The target is an ESX-1 secretion-associated protein from Mycobacteriaceae, or possibly one domain of it.

Target sequence: MSKSLHLDTDEWNNHAAWWDSEADAARERLHVDDDTITEAKGAFGRLGSSSIGQEYAAALKARSEAGDRFSAFASGVASHIRRDLQSYSDTEDANSKALST

The starting design is a 92-residue minibinder: MSRVLKLLDAVEELAEDLARGRVGHVRVDDLEIDPRIEDGEFTISVRLGDEPEVVVEVPEDASDEEKKVALYIAALKEEVIIIEKLEKEEEQ

Modelled complex:
């Protein structure tokens, strides 16, 4: 694991928010419901029963699944950053209180 | 995500022209789209930068719509490559 503390807490919170934004973008732009994939395949009419129509549906599904995995990954990064920031804050608060009389 | 969105935008803008044969090999920045005829097939290749090339083929006499779909398939597959690389790079 590599850590860098040259960024302040506000910049790390912004970094976590950026990862959530990436997760939202992947979910909004890349995800395609199974019903929508089926409808898209059928919109080509005869293509829907051909090899090209089947390949199109498979490619849509594969891209949707990759987008879903990336979205979950990005959300996980944001959560991890926030947990590290909270742990850091708790340590700083505890040290400050330990020095008080 | 910007590279994925750039690929989608380029494909959507060019699909009709590529399918109808109004344009040939296209290079925009590091994106290459190359329609060609090989061995009785209409072949579309899509590559972004140094990523693996994706190739999709349909019969030479396929409809313009089938050729558009071939381009979309190639773009979708290239997008998966890019998305999975982004995820892998951030895991390190």
């Amino acid at each position: 694991m590599s850590k860098s503390l040259h960024l302040d807490t506000d910049e790390w919170n912004n970094h976590a928010a950026w990862w959530d934004s990436e997760a939202d973008a992947a979910r909004e732009r890349l995800h395609v419901d199974d019903d929508t994939i089926t409808e898209a395949k059928g919109a080509f009419g005869r293509l829907g029963s051909s090899s090209i129509g089947q390949e199109y549906a498979a490619a849509l599904k594969a891209r949707s699944e990759a987008g879903d995995r990336f979205s979950a990954f990005a959300s996980g990064v944001a959560s991890h950053i926030r947990r590290d920031l909270q742990s850091y804050s708790d340590t700083e608060d505890a040290n400050s209180k330990a020095l008080s009389t | 995500m910007s590279r994925v969105l750039k690929l989608l935008d380029a494909v959507e803008e060019l699909a009709e022209d590529l399918a109808r044969g109004r344009v040939g090999h296209v290079r925009v920045d590091d994106l290459e789209i190359d329609p060609r005829i090989e061995d009785g097939e209409f072949t579309i290749s899509v590559r972004l930068g140094d990523e693996p090339e994706v190739v999709v083929e349909v019969p030479e006499d396929a409809s313009d719509e089938e050729k558009k779909v071939a381009l979309y398939i190639a773009a979708l597959k290239e997008e998966v490559i890019i998305i999975e690389k982004l995820e892998k790079e951030e895991e390190q």

The site is mostly helical. Target F44, I52 and Y56 form one hydrophobic patch, and W19, L30, F70 and F73 another, with charged E22, R29, E55, R63 and R69 alongside. The binder lies against it mainly through helix 2. All structures and binding outcomes here are computed, not measured. Each round makes substitutions in the parent, the best binder design so far.

Round 1 is K68L/V69T. Binder K68 has no steady contact, while V69 sits against target F44, I52 and Y56. With this pair, predicted binding improves. T69 keeps the same neighbours, L68 stays off the target, and binder E66 leaves target L47. The contacts do not explain the gain. Both substitutions carry forward.

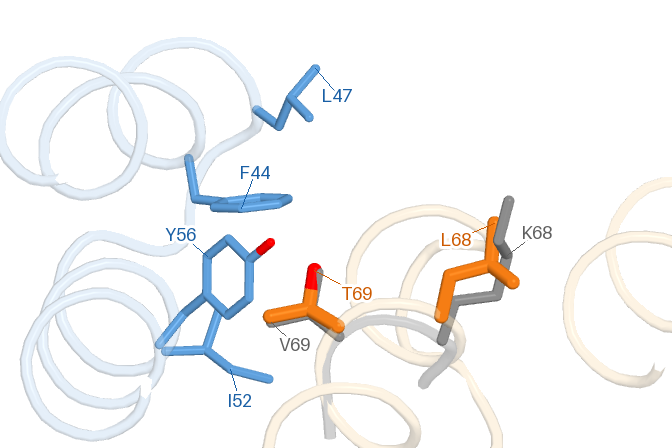
V69T and K68L near target F44, I52 and Y56, with old side chains gray, new ones orange and target residues blue. In every panel, a dashed line is a polar contact in that particular model; some don't hold up in repeat predictions, and the text doesn't count them.

Round 2 is A15S/L76D. Binder A15 is off the interface, and L76 packs against target Y56, A59, L60 and R63. The substitutions reduce predicted affinity. D76 forms a salt bridge with R63 but loses Y56 and L60, so the charge pair may not repay the lost hydrophobic packing in this setting.

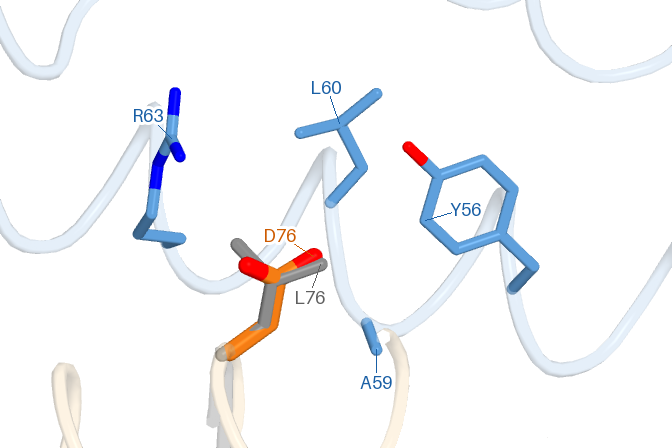
L76D with target Y56, A59, L60 and R63.

Round 3 is L8Q/Y72R/E87M. Binder L8 grazes target R29, L30 and R63, Y72 rests on Y56, and E87 on F73. Introduced together, these are a predicted improvement. Q8 hydrogen-bonds to the side chain and backbone of R29, M87 spreads across target R69, F70 and F73, and R72 only brushes Y56. Methionine plausibly suits the aromatic patch better than a carboxylate, though the credit cannot be divided. This becomes the parent.

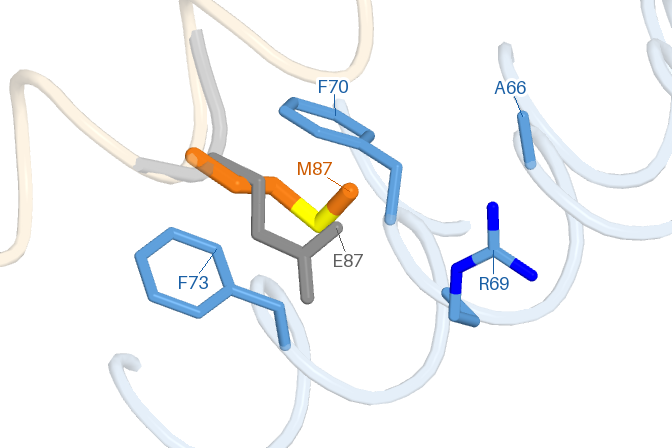
E87M with target R69, F70 and F73.

Round 4 is L5R/V28K/L76D. Binder L5 leans on target R29, V28 has no steady contact, and L76 covers Y56, A59, L60 and R63. The variant is predicted to bind about as well as the parent, which stays. D76 again trades packing for a salt bridge, and R5 puts a like charge near R29. Binder E66 gains target F44 and S49, perhaps offsetting salt bridges lost at binder D9 and K77.

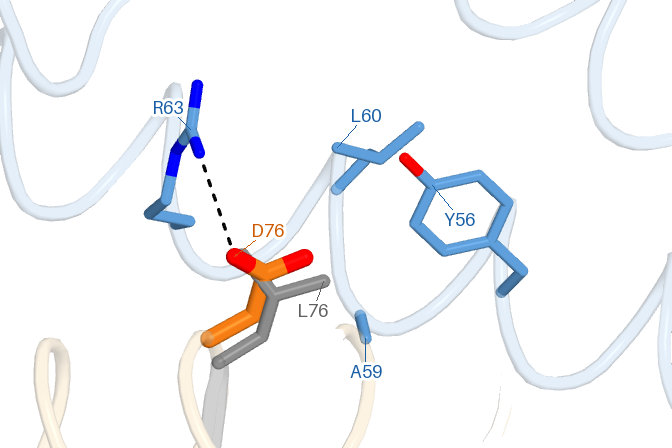
L76D beside target Y56, A59, L60 and R63.

Round 5 is L5R/K77R. Binder L5 touches target R29, and K77 pairs with E55. The predicted binding outlook is neutral. R77 preserves the salt bridge, as expected when the charge is kept. R5 still packs on R29, although that arginine loses its bridge to binder D9.

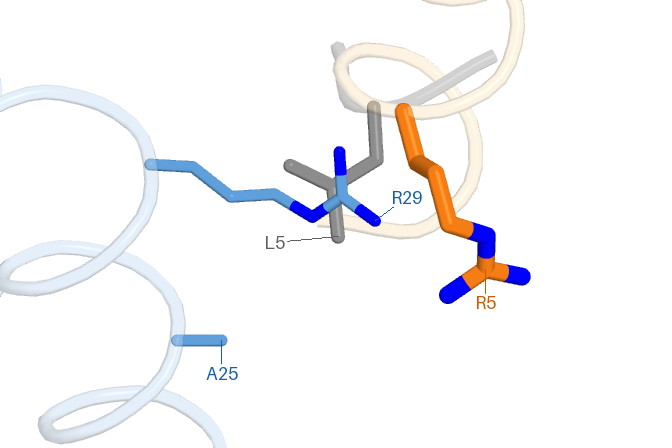
L5R with target A25 and R29.

Round 6 is Q8G/E79Y/E91Q. Binder Q8 hydrogen-bonds to target R29, E79 makes a salt bridge with R63, and E91 lies on F73. With these changes, binding is likely to be poorer. G8 loses its contacts, Y79 meets R63 without the charge pair, and Q91 stays on F73. Weakening the hold on both arginines at once may be the cost, and glycine can also destabilize a helix.

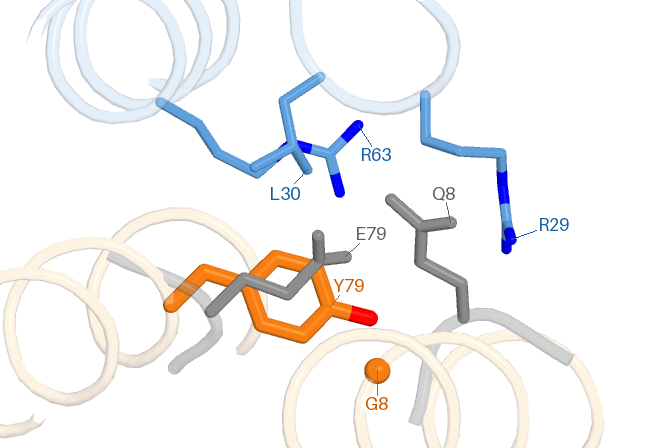
E79Y and Q8G with target R29, L30 and R63.

Round 7 is L5R/L76D/E90A. Binder L5 touches target R29, L76 the surface around Y56 and L60, and E90 both W19 and F73. With this set, predicted binding holds steady. A90 retains both aromatic neighbours, suggesting that the carboxylate is dispensable. D76 bridges to R63 and is again tolerated alongside R5, so its effect seems to depend on context.

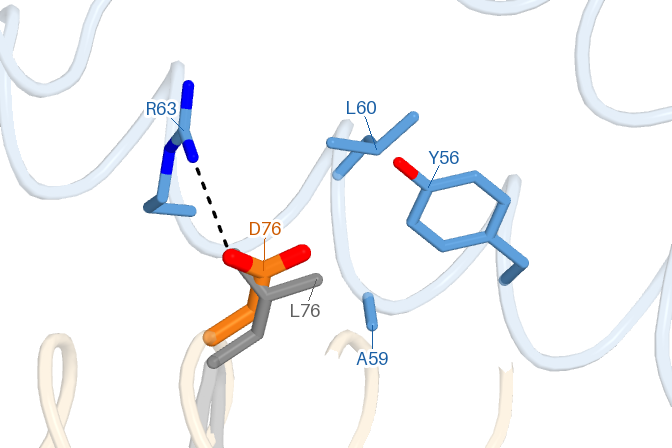
L76D among target Y56, A59, L60 and R63.

Round 8 is L76V/E79W. Binder L76 reaches target Y56, A59, L60 and R63, and E79 pairs with R63. The substitutions sharply reduce predicted affinity. V76 loses Y56 and L60 without the salt bridge that aspartate offers, and W79 gives up its own charge pair. Binder I83 also leaves target L30, so the bulky indole may disturb neighbouring packing.

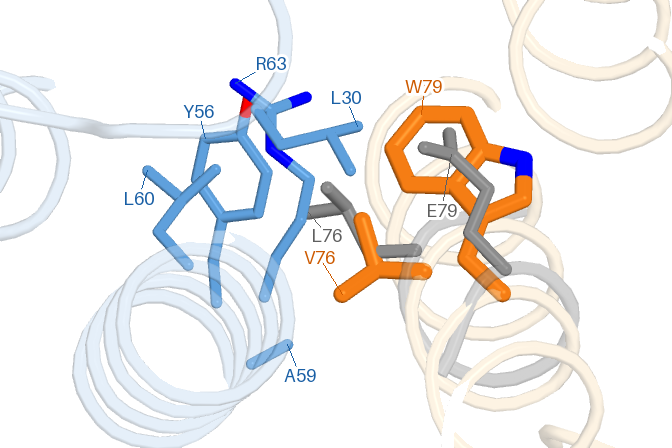
L76V and E79W with target L30, Y56, L60 and R63.

Round 9 is E65R/E79I/E90A. Binder E65 rests on target F44, E79 pairs with R63, and E90 touches W19 and F73. Introduced into the parent, these are a neutral change for predicted binding. I79 keeps only packing against R63, but binder Q8 now hydrogen-bonds to that arginine, and R65 to the backbone of target A43. These bonds may compensate for the lost salt bridge.

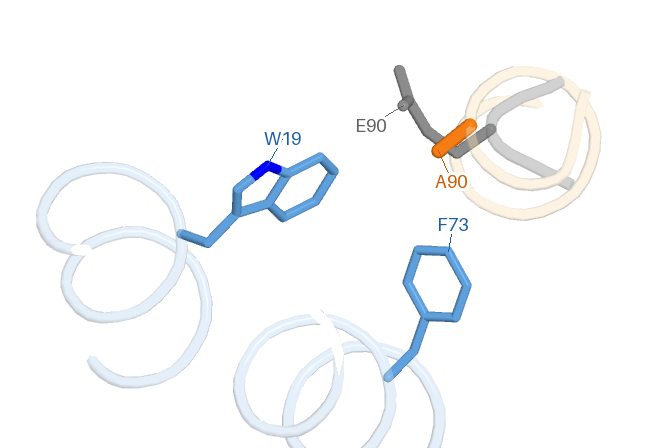
E90A with target W19 and F73.

Round 10 is I73R/M87I/E90N. Binder I73 packs on target I52, E55 and Y56, M87 on R69, F70 and F73, and E90 on W19 and F73. The variant is predicted to match the parent. R73 leaves I52 and takes over the E55 salt bridge from binder K77. I87 and N90 keep their partners, so the interface seems mostly rearranged rather than strengthened.

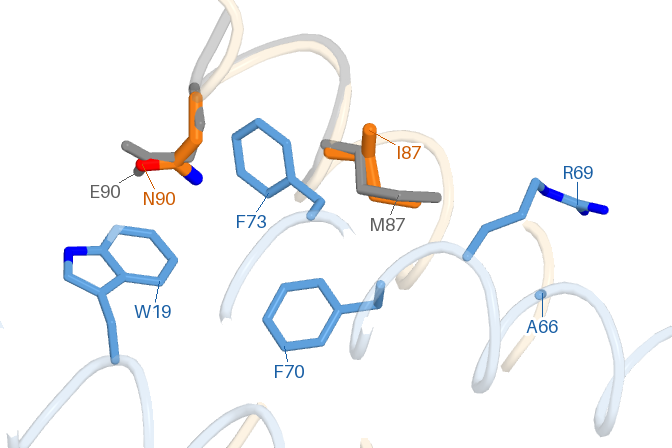
M87I and E90N with target W19, R69, F70 and F73.

Round 11 is A70E/E79Q. Binder A70 has no steady contact, and E79 pairs with target R63. The predicted binding outlook is negative. E70 touches target I52 but brings a like charge near E55, while Q79 replaces the salt bridge with a hydrogen bond. Binder Q8 switches from target R29 to R63. Repulsion and weaker charge pairing could both contribute.

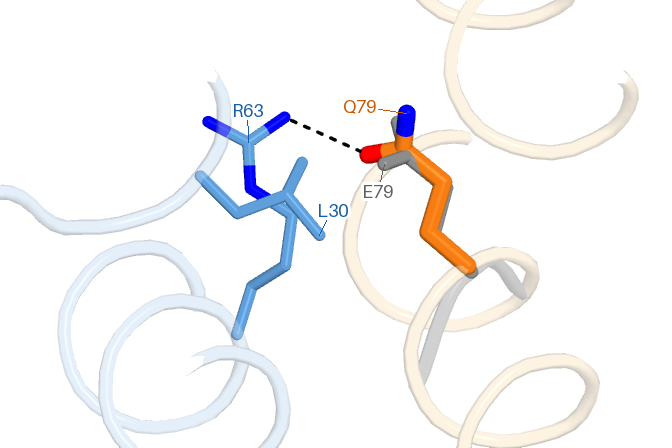
E79Q with target L30 and R63.

Round 12 is E84S/E91V. Binder E84 forms a salt bridge with target R69, and E91 lies against F73. If both are made, binding is likely to be comparable. S84 loses contact and V91 only skims F73, suggesting that these interactions add little.

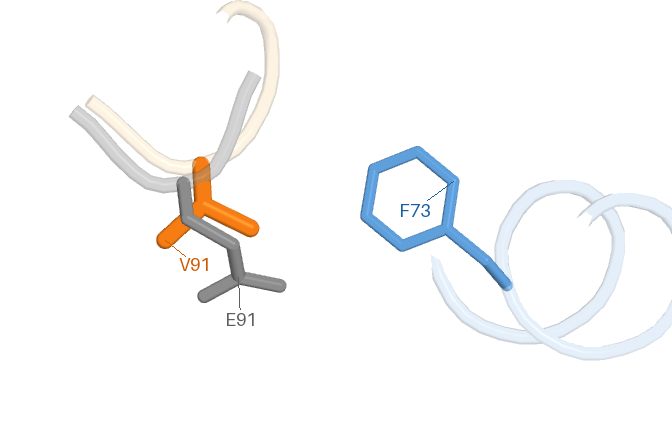
E91V with target F73.

Round 13 is E66H/I83W/M87A. Binder E66 grazes target G48 and S49, I83 nestles among L30, A66 and F70, and M87 covers R69, F70 and F73. With these substitutions, predicted binding weakens greatly. The complex cannot be modelled with confidence, so no new contacts can be read. Tryptophan may overfill the space at 83 while alanine leaves the aromatics uncovered.

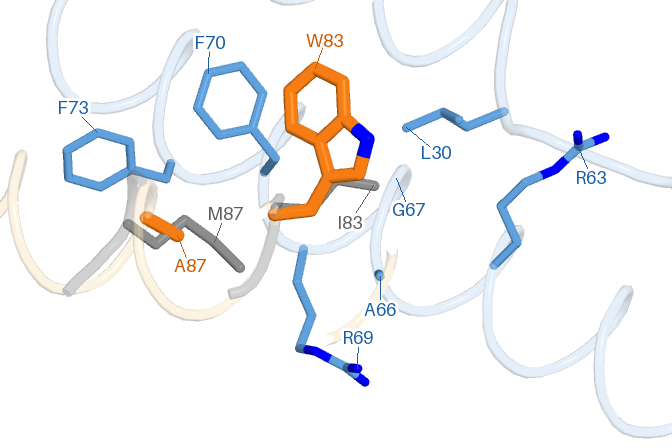
I83W and M87A with target L30, A66, F70 and F73.

Round 14 is D9Q/T69R. Binder D9 pairs with target R29, and T69 touches F44, I52 and Y56. The substitutions are neutral for predicted affinity. Q9 loses contact, while the new binder R69 keeps threonine's neighbours and hydrogen-bonds to Y56. Its long aliphatic stem probably supplies the packing, and the new bond may balance the lost salt bridge.

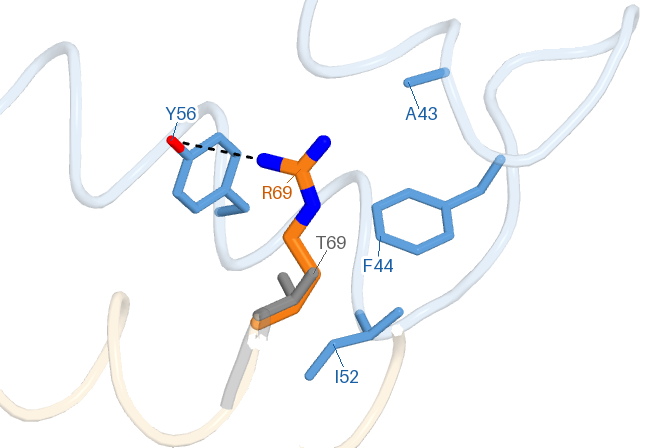
T69R with target F44, I52 and Y56.

Round 15 is M1H/L76V/E84K. Binder M1 packs on target E22, A25, A26, L30 and F70, L76 spans Y56 to R63, and E84 pairs with R69. Together, these are a large predicted setback. H1 retains only a backbone hydrogen bond to E22, V76 loses Y56, and K84 has no steady contact. Since the salt bridge at 84 was dispensable in round 12, lost hydrophobic packing is the likelier cause.

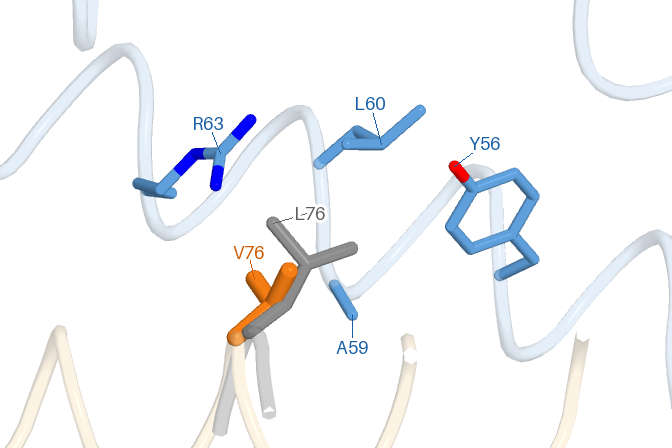
L76V with target Y56, A59, L60 and R63.

Round 16 is Q8L/M87L. Binder Q8 hydrogen-bonds to target R29, and M87 lies across R69, F70 and F73. The variant is predicted to be as good a binder as the parent. L87 covers the same surface, while L8 makes only glancing contacts. The hydrogen bonds at 8 therefore look optional, which hints that position 87 or 72 mattered more in round 3.

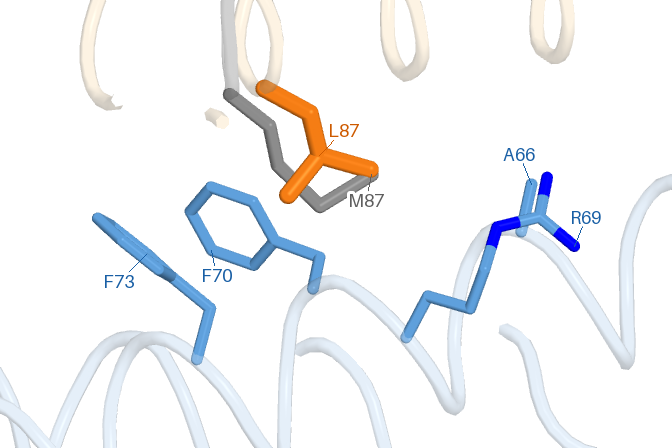
M87L with target R69, F70 and F73.

Round 17 is M1L/E91D. Binder M1 spreads over target E22, A25, A26, L30 and F70, and E91 touches F73. The predicted binding outlook is negative. L1 keeps the backbone bond to E22 but packs only on A26 and F70, and the shorter D91 hardly reaches F73. Valine at 91 was tolerated with similarly little contact, pointing tentatively to the loss of methionine's flexible reach.

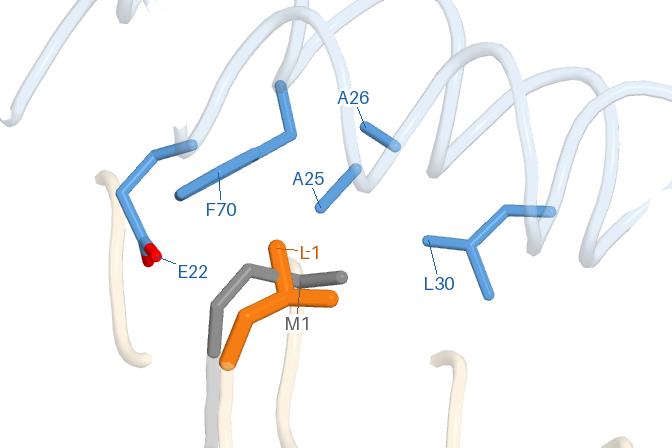
M1L with target E22, A25, A26, L30 and F70.

The best design overall comes from round 3 and carries L8Q/K68L/V69T/Y72R/E87M. It is predicted to bind better than the start, with a confidently modelled interface.

Final sequence: MSRVLKLQDAVEELAEDLARGRVGHVRVDDLEIDPRIEDGEFTISVRLGDEPEVVVEVPEDASDEEKLTALRIAALKEEVIIIEKLMKEEEQ

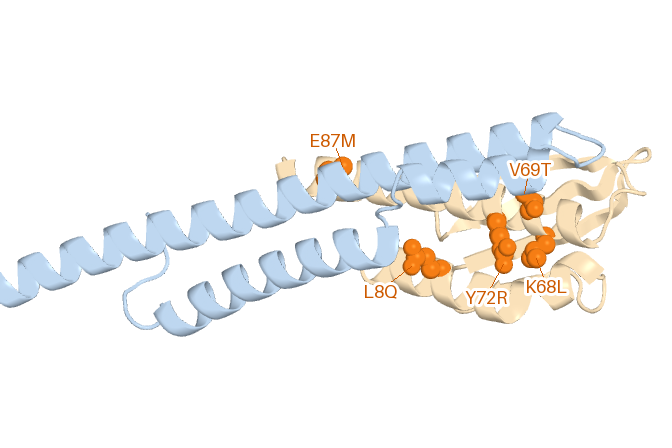
The final complex, with the target pale blue, the binder pale orange and side chains that differ from the start as orange spheres.

The predictions favor a helix that covers both hydrophobic patches, with binder positions 69, 73, 76, 80, 83 and 87 carrying most of the packing. They favor methionine at 1 and isoleucine at 83 against target L30 and F70, and methionine, leucine or isoleucine at 87 over F70 and F73. Leucine is the safest choice at 76, with aspartate tolerated in some settings. Binder 69 takes threonine or arginine against target F44, I52 and Y56. Glutamate at 79 suits target R63, though isoleucine can pass, and a basic residue at 77 or 73 suits target E55. Binder positions 5, 9, 84 and 90 appear more forgiving.

The predictions disfavor designs that replace binder M1, shorten 76 to valine, put aromatics at 79, combine a bulky 83 with a small 87, or add an acid near target E55. Each of these was tried alongside other substitutions, so its individual cost remains an inference.